Our starting design is a 92-residue helical minibinder, and it sits with its second and third helices against loops and helices of the target, 6,7-dimethyl-8-ribityllumazine synthase.

The target sequence is MTRLGLVVAEFNRSVTERMEAAAREAAADADAAITDTVHVPGAYDSPLAADRLARRDDIDAVAVVGAIVTGDTDHDHVIASATADTLTDVSLERDTPVTFGVSGPGMSGAEARERVEKGAAAVESAVSLTQEL

The binder begins as SLREMRKYVDVEKFEDPLVRDVLREILSNLAYDKRFLKLLKAKGKVDYEKFKKYAEGSIEEVIEFHEELTEEQAEMLRKIGERVLRRIIREV

In silico complex, binder last:
């Protein structure tokens, strides 16, 4: 049974609440346990939380769930890239899978569903990586 | 934090619970955006026009996600959010 740490960003909480629910459902479907959940203000704050979870002996992988407003600006790309790079460093330093489910903007019913499912995908990837590595 | 945003808007003065809830989310997002504006300024990387466009996007995303808002409520919340954003830009 895979034991997961879950990090949930509060930025765009209405979206990330649904992403968190999808992540928890995916964990249950994969017969994985969520050992602990940490809420952080935004995705940029997630690497510290992921690092602390990844240090734990009772956690096999970490899934990070967050929403980033993506537009045609350099600011959103800087935040997303810096977060992804730092989460990769945590994963390598702790020898522990760390996945990053990030939602961008989307307002149609289909786009909204796709955004929420990225929470589930982060958990599914974390479980898969634990099994393959 | 949302507490820090009280200097811009008193959320409790709005009677409609939906309006209050959506406004709280807008302000919470703007508090986070303000933190990143300060960080970008400290690093000498601030572009106020790009930041304004980004933060306007964060306001609009909250409003568009809440499809239960009337058009009048959405426009009022957009105007409040944009006014708060202009004050943030002036202060930072």
């Amino acid at each position: 049974m895979t034991r997961l740490g879950l990090v949930v960003a509060e930025f765009n909480r209405s979206v990330t609440e649904r992403m968190e629910a999808a992540a928890r459902e995916a964990a249950a479907d994969a017969d994985a346990a969520i050992t602990d959940t940490v809420h952080v203000p935004g995705a940029y704050d997630s690497p510290l939380a992921a690092d602390r979870l990844a240090r734990r002996d009772d956690i096999d992988a970490v899934a990070v769930v967050g929403a980033i407003v993506t537009g045609d600006t350099d600011h959103d790309h800087v935040i997303a890239s810096a977060t992804a790079d730092t989460l990769t460093d945590v994963s390598l330093e702790r020898d522990t899978p760390v996945t990053f489910g990030v939602s961008g903007p989307g307002m149609s019913g289909a786009e909204a569903r796709e955004r929420v499912e990225k929470g589930a995908a982060a958990v599914e990837s974390a479980v898969s990586l634990t099994q393959e590595l | 934090s949302l507490r820090e945003m009280r200097k811009y808007v008193d959320v409790e003065k709005f009677e409609d619970p939906l309006v209050r809830d959506v406004l709280r989310e807008i302000l919470s997002n703007l508090a986070y955006d303000k933190r990143f504006l300060k960080l970008l300024k400290a690093k000498g990387k601030v572009d106020y026009e790009k930041f304004k466009k980004y933060a306007e996007g964060s306001i609009e995303e909250v409003i568009e996600f809440h499809e239960e808002l009337t058009e009048e409520q959405a426009e009022m919340l957009r105007k409040i959010g944009e006014r708060v954003l202009r004050r943030i830009i002036r202060e930072v």

On the binder's second helix, Glu25 and Asn29 hydrogen-bond to the target's stretch from Asn12 to Ser14, while Tyr32 lies against the target's Phe11. The third helix spans from the target's Asp74 across to Val15 and Arg18. Every structure here comes from a model, and every effect on binding is predicted from it, not measured. Mutations always belong to the binder, and the residues they reach belong to the target.

We begin with E25L. The glutamate hydrogen-bonds to the backbone of Arg13 and Ser14, and to the serine's side chain. This mutation is predicted to diminish binding sharply. The model cannot place the binder reliably, so there are no new contacts to inspect, but a leucine side chain has no way to make those bonds.

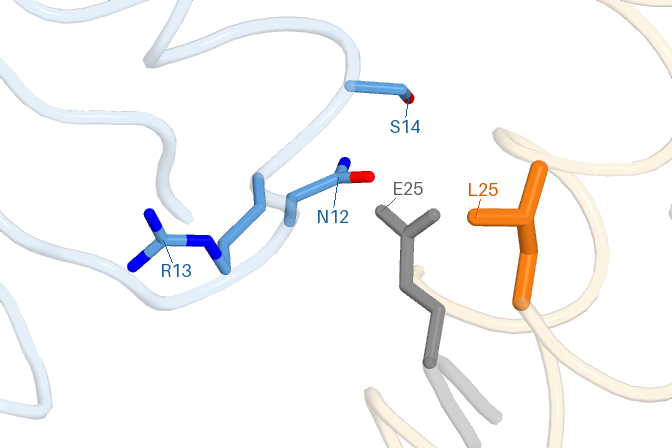
E25L beside Asn12, Arg13 and Ser14, with the old side chain in gray, the new one in orange and target residues in blue. Dashes in these pictures mark polar contacts in a single prediction; the text counts only contacts that most of the models share.

Now take Y54W with E61Y, both on the third helix. Tyr54 touches Val69, Asp76 and Ile79, and Glu61 has a hydrogen bond to Asn12 and a salt bridge to Arg115. The modelled interaction gets stronger, and this candidate becomes the working design. Trp54 hydrogen-bonds to Thr70 and meets Asp72 and His75, while Tyr61 spreads over Asn12, Val15, Val69, Ser108, Gly109 and Ala112. Broader aromatic coverage may outweigh the lost salt bridge, though we cannot divide the credit.

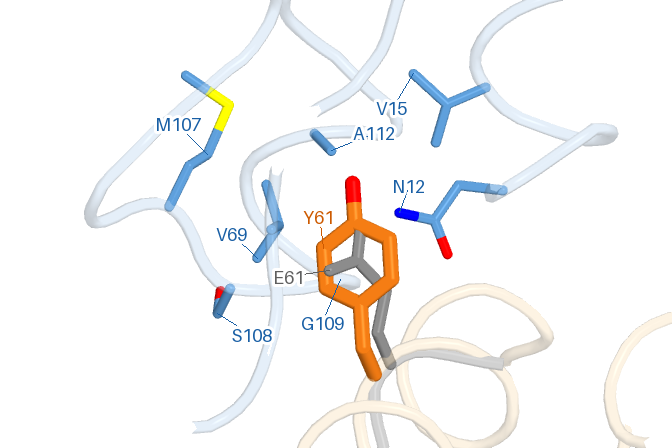
E61Y among Asn12, Val15, Val69, Ser108, Gly109 and Ala112.

From there we try Y32Q with W54H. Tyr32, on the second helix, covers Phe11, Pro41 and Gly42, and Trp54 lies along the loop around Thr70. The pair is expected to reduce affinity. Gln32 finds hydrogen bonds to the backbone of Pro41 and Gly42, and His54 finds them to His75 and Asp76. Perhaps these polar links fail to repay the loss of large aromatic surfaces.

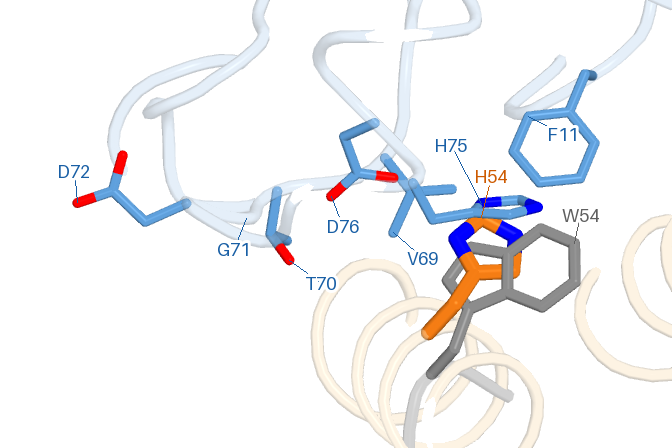
W54H near Val69, Thr70, His75 and Asp76.

Next is D33M, on the second helix, where the aspartate only grazes Phe11. This is predicted to boost binding, so we carry it forward. Methionine settles against the phenyl ring, plausibly a better neighbour for it than a charged carboxylate. Elsewhere, Tyr32 hydrogen-bonds to the backbone of Tyr44, Lys50 pairs with Asp74, and Trp54 shifts from Thr70 to a hydrogen bond with Asp76.

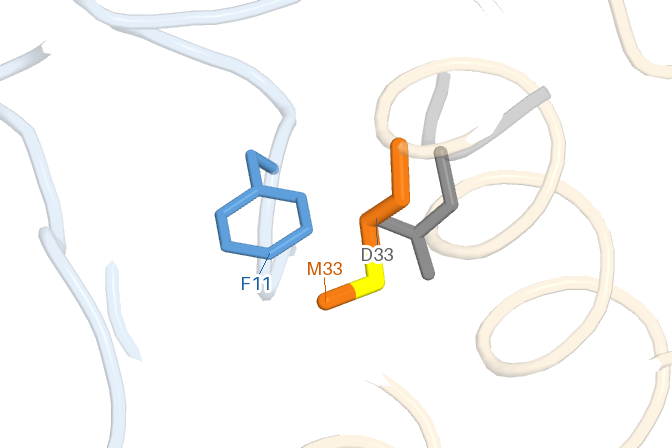
D33M next to Phe11.

With E25N, an amide replaces the glutamate that holds Arg13 and Ser14. The modelled interaction gets much weaker. Asparagine still bonds to the Arg13 backbone and the Ser14 side chain, but misses the serine's backbone. Being shorter and uncharged, it probably cannot reproduce the whole arrangement.

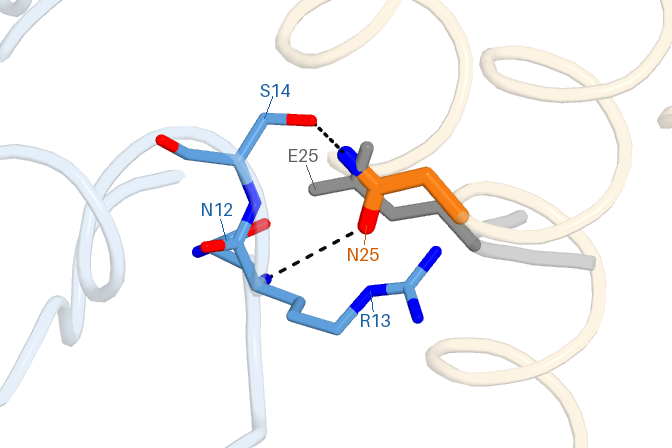
E25N alongside Asn12, Arg13 and Ser14.

E25A trims that same glutamate, with its bonds to Arg13 and Ser14, to a methyl group. We expect affinity to be greatly reduced. Alanine hardly reaches Ser14, and since so small a residue is unlikely to clash, the missing hydrogen bonds are the likely cause.

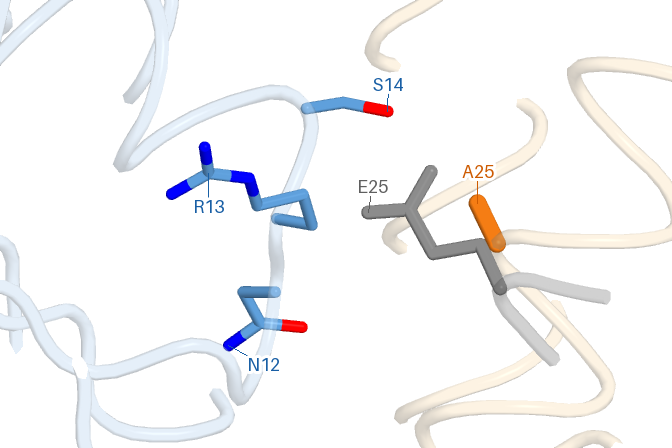
E25A facing Asn12, Arg13 and Ser14.

E25W puts a large ring where the glutamate meets Arg13 and Ser14. Binding is predicted to diminish steeply, and no dependable bound arrangement emerges. Presumably tryptophan is too bulky, and it lacks the oxygens that accept hydrogen bonds from backbone amides.

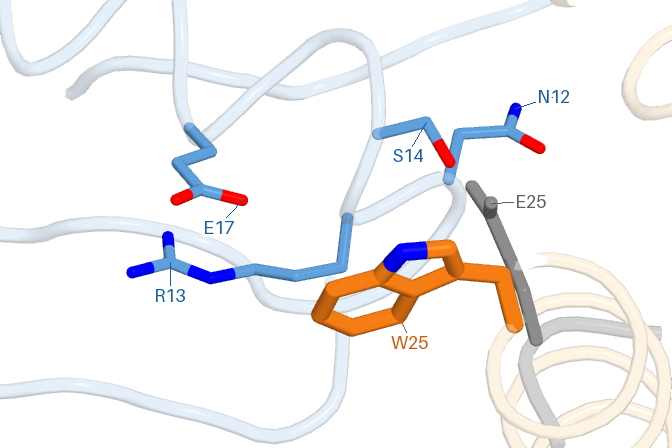
E25W with Asn12, Arg13, Ser14 and Glu17.

The next candidate combines E25D and E68R. Glu25 has its bonds to Arg13 and Ser14, while Glu68, in a loop, has no lasting contact with the target. Here the modelled interaction gets far weaker. Asp25 keeps a bond to the Ser14 side chain but loses the backbone, and Arg68 finds no steady partner. This suggests that charge without reach is insufficient at position 25, although the arginine may contribute.

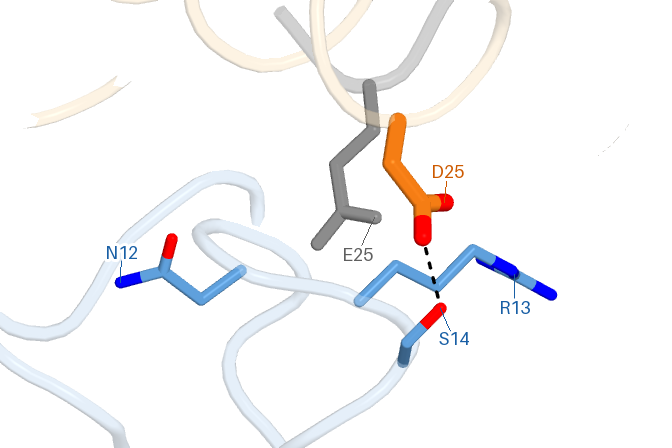
E25D close to Asn12, Arg13 and Ser14.

On the third helix, K50R changes a lysine that forms a salt bridge with Asp74. Predicted binding stays about level, and we keep the lysine. Arginine makes the same bridge, so the two positive side chains look interchangeable.

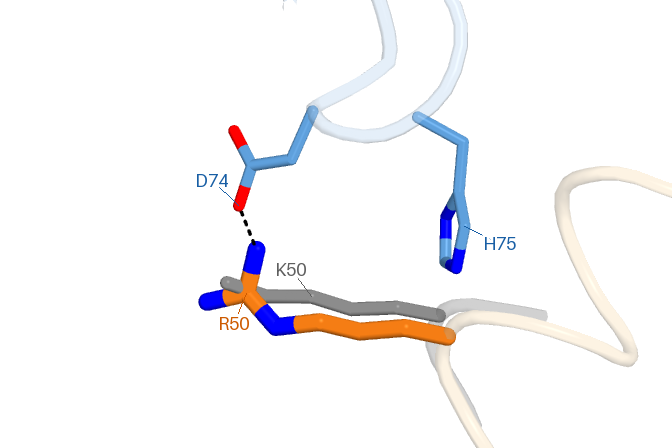
K50R near Asp74 and His75.

Consider E25Q together with Y32T. The glutamate grips Arg13 and Ser14, and the tyrosine covers Phe11, Pro41 and Gly42 while bonding to the Tyr44 backbone. This candidate is expected to reduce affinity substantially. Gln25 preserves the backbone bonds but loses the one to the serine's side chain, and Thr32 touches only Phe11. Either the lost charge or the lost ring could be responsible, or both.

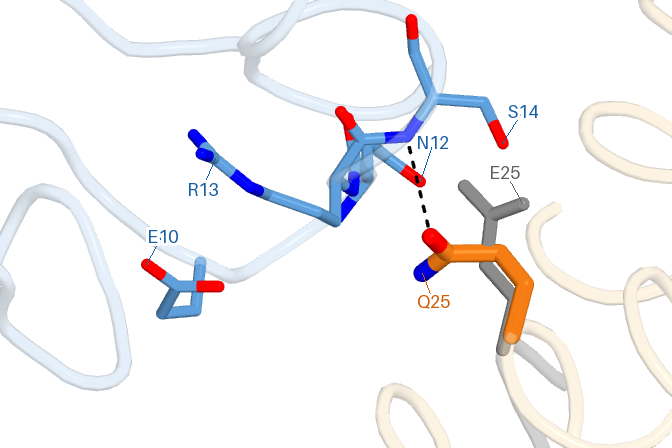
E25Q amid Glu10, Asn12, Arg13 and Ser14.

Then come F36I and F65Y. Phe36, on the second helix, rests against Tyr44 and Ile79, and Phe65, on the third, against Ser14, Val15, Arg18 and Arg113. The modelled interaction is essentially unchanged, and neither mutation is kept. Ile36 reaches the same partners, while Tyr65 hydrogen-bonds to Arg18 but leaves Arg113. Both may be tolerated, or their effects may cancel.

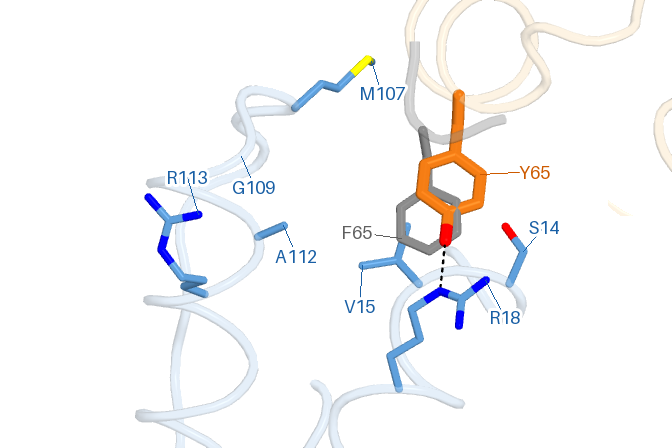
F65Y surrounded by Ser14, Val15, Arg18 and Arg113.

E67D shortens a loop residue that lies against Arg113. Expected affinity hardly moves, so the glutamate stays. Aspartate keeps the contact and forms a salt bridge, but it carries the same charge as before and may offer the arginine little that is new.

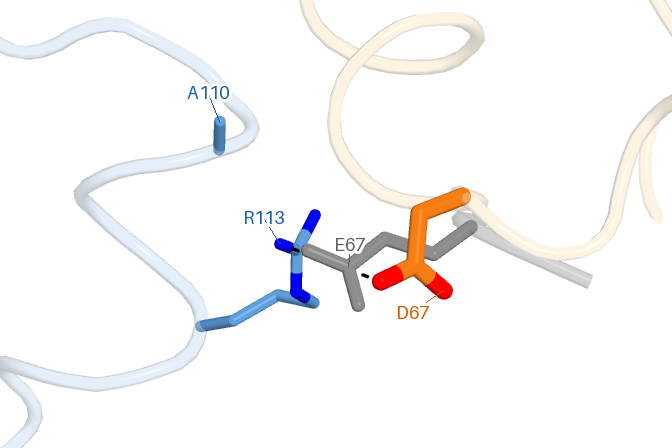
E67D beside Ala110 and Arg113.

F36L changes only the phenylalanine that meets Tyr44 and Ile79. Binding is predicted to be much the same, and the working design stands. Leucine touches both residues, as isoleucine does, which suggests that this spot accepts hydrophobic side chains with or without a ring.

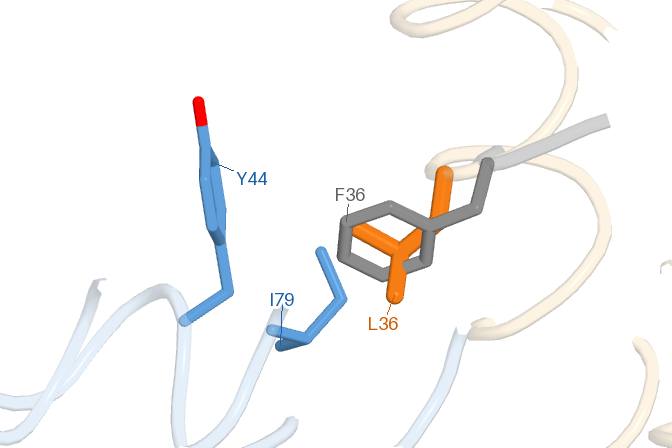
F36L with Tyr44 and Ile79.

Further along the second helix we have L40N, where the leucine is in contact with His75. This mutation is expected to enhance affinity, and it joins the working design. Asparagine only brushes the histidine, and no new bond appears, so the contacts do not explain the gain.

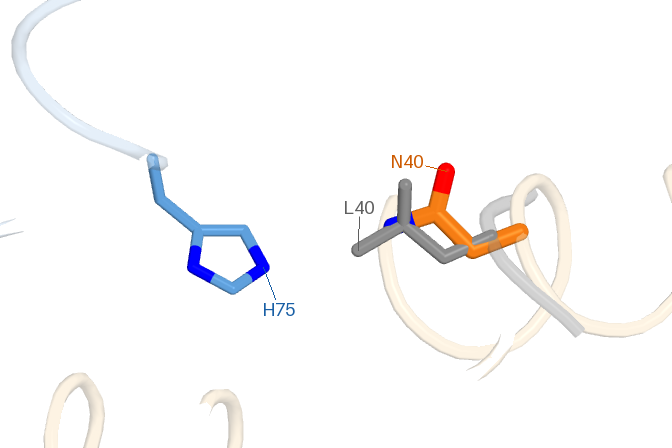
L40N near His75.

Y32S removes the ring that covers Phe11, Pro41 and Gly42, along with the hydroxyl that bonds to the Tyr44 backbone. The modelled interaction gets weaker. Serine retains only Phe11. With no second mutation involved, we can infer that the tyrosine's size and reach matter.

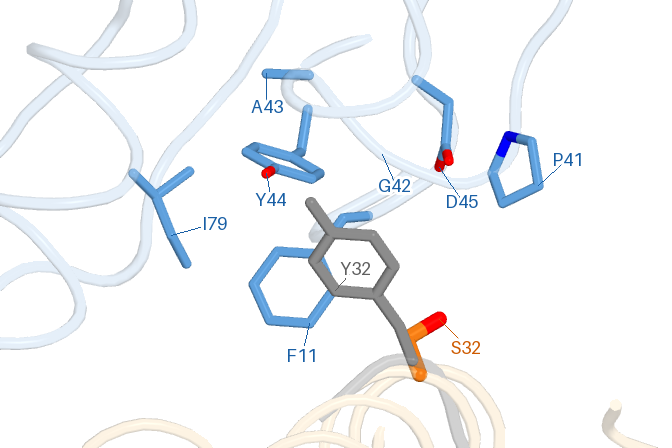
Y32S among Phe11, Pro41, Gly42 and Tyr44.

Now we pair E25H with W54Q. Glu25 bonds to Arg13 and Ser14, and Trp54 by now lies against Thr73, His75 and Ile79, with a hydrogen bond to Asp76. The combination is predicted to diminish binding severely. His25 touches Asn12, Arg13 and Ser14 without hydrogen-bonding, and Gln54 turns to Asp72. Losing the glutamate could account for this, judging by the earlier candidates, so we learn little about position 54.

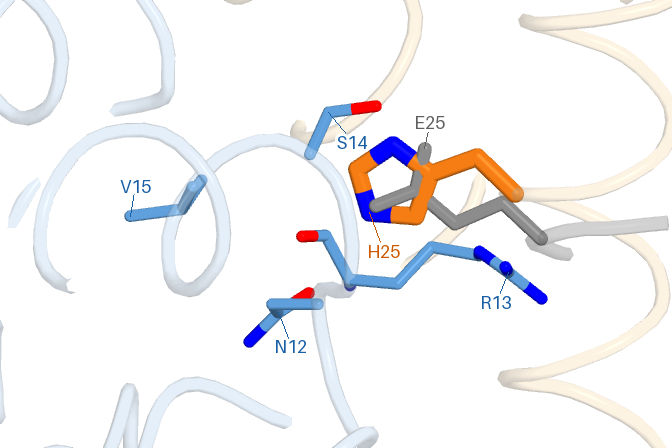
E25H against Asn12, Arg13, Ser14 and Val15.

Another candidate joins W54Y and Y61M. The tryptophan occupies the patch around His75, and the tyrosine stretches from Asn12, Val15 and Val69 to Ala112. We expect this to reduce affinity. Tyr54 lies along Val69 to Asp72 instead, while Met61 reaches Asn12 and Met107 to Gly109 but gives up both valines and the alanine. Poorer hydrophobic coverage is a plausible cause, at either position.

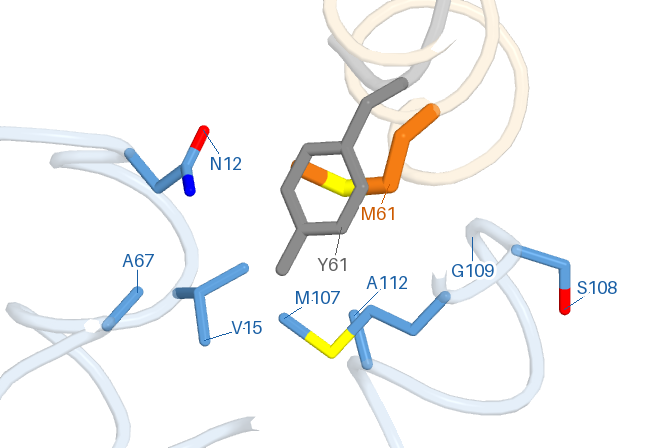
Y61M near Asn12, Met107, Ser108 and Gly109.

Y61K replaces just that tyrosine, with its contacts from Asn12 and Val15 across to Ala112. Binding is predicted to diminish. Lysine touches only Pro105 and Met107, and the binder's Glu64 and His66 lose their hydrogen bonds to Gly109 and Ser14. A flexible, charged chain seems a poor substitute for a ring on this largely uncharged surface.

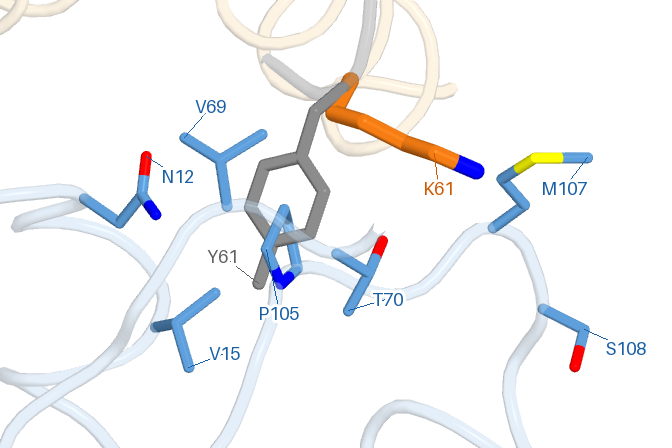
Y61K with Asn12, Val15, Val69, Pro105 and Met107.

K50Q takes the charge off the lysine that pairs with Asp74. The modelled interaction holds roughly steady, and the mutation is not adopted. Glutamine rests against Thr73 with no salt bridge, so that bridge apparently adds little, consistent with the arginine result.

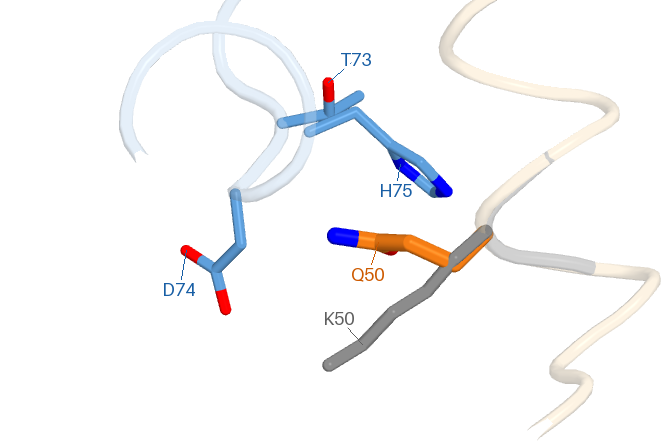
K50Q beside Thr73, Asp74 and His75.

The best design therefore carries D33M, L40N, Y54W and E61Y. It is predicted to bind far more strongly than the starting design, and its interface is modelled with confidence.

Its sequence is SLREMRKYVDVEKFEDPLVRDVLREILSNLAYMKRFLKLNKAKGKVDYEKFKKWAEGSIEYVIEFHEELTEEQAEMLRKIGERVLRRIIREV

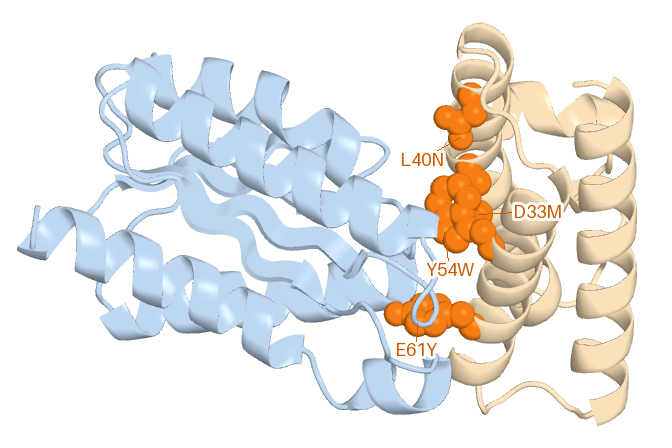
The whole final complex, with the target in pale blue, the binder in pale orange and the side chains that differ from the start as orange spheres.

So what does this target want from a binder? Above all, the predictions favor glutamate at binder position 25, apparently because it has both the length and the charge to engage the backbone of the target's Arg13 and Ser14 and the serine's hydroxyl. Every candidate that replaces it is predicted to bind far more weakly.

Around the target's Phe11, they favor tyrosine at binder position 32, reaching on to Pro41, Gly42 and Tyr44, and hydrophobic methionine over aspartate at 33. On the third helix they favor tyrosine at 61, covering the target's Val15, Val69 and Ala112, together with tryptophan at 54 near His75, though the tryptophan is never tested alone. The binder's Asn29 and Phe65 also sit in the modelled interface, but their separate contributions remain unknown.

There is more freedom elsewhere. Position 36 accepts phenylalanine or leucine, 50 accepts lysine, arginine or glutamine, and 67 accepts either acid. At 40, asparagine is favored over leucine for reasons we cannot see. The predictions argue against disturbing Glu25, against trading the rings at 32 and 61 for small or flexible side chains, and against assuming that an extra hydrogen bond or salt bridge will by itself improve a design.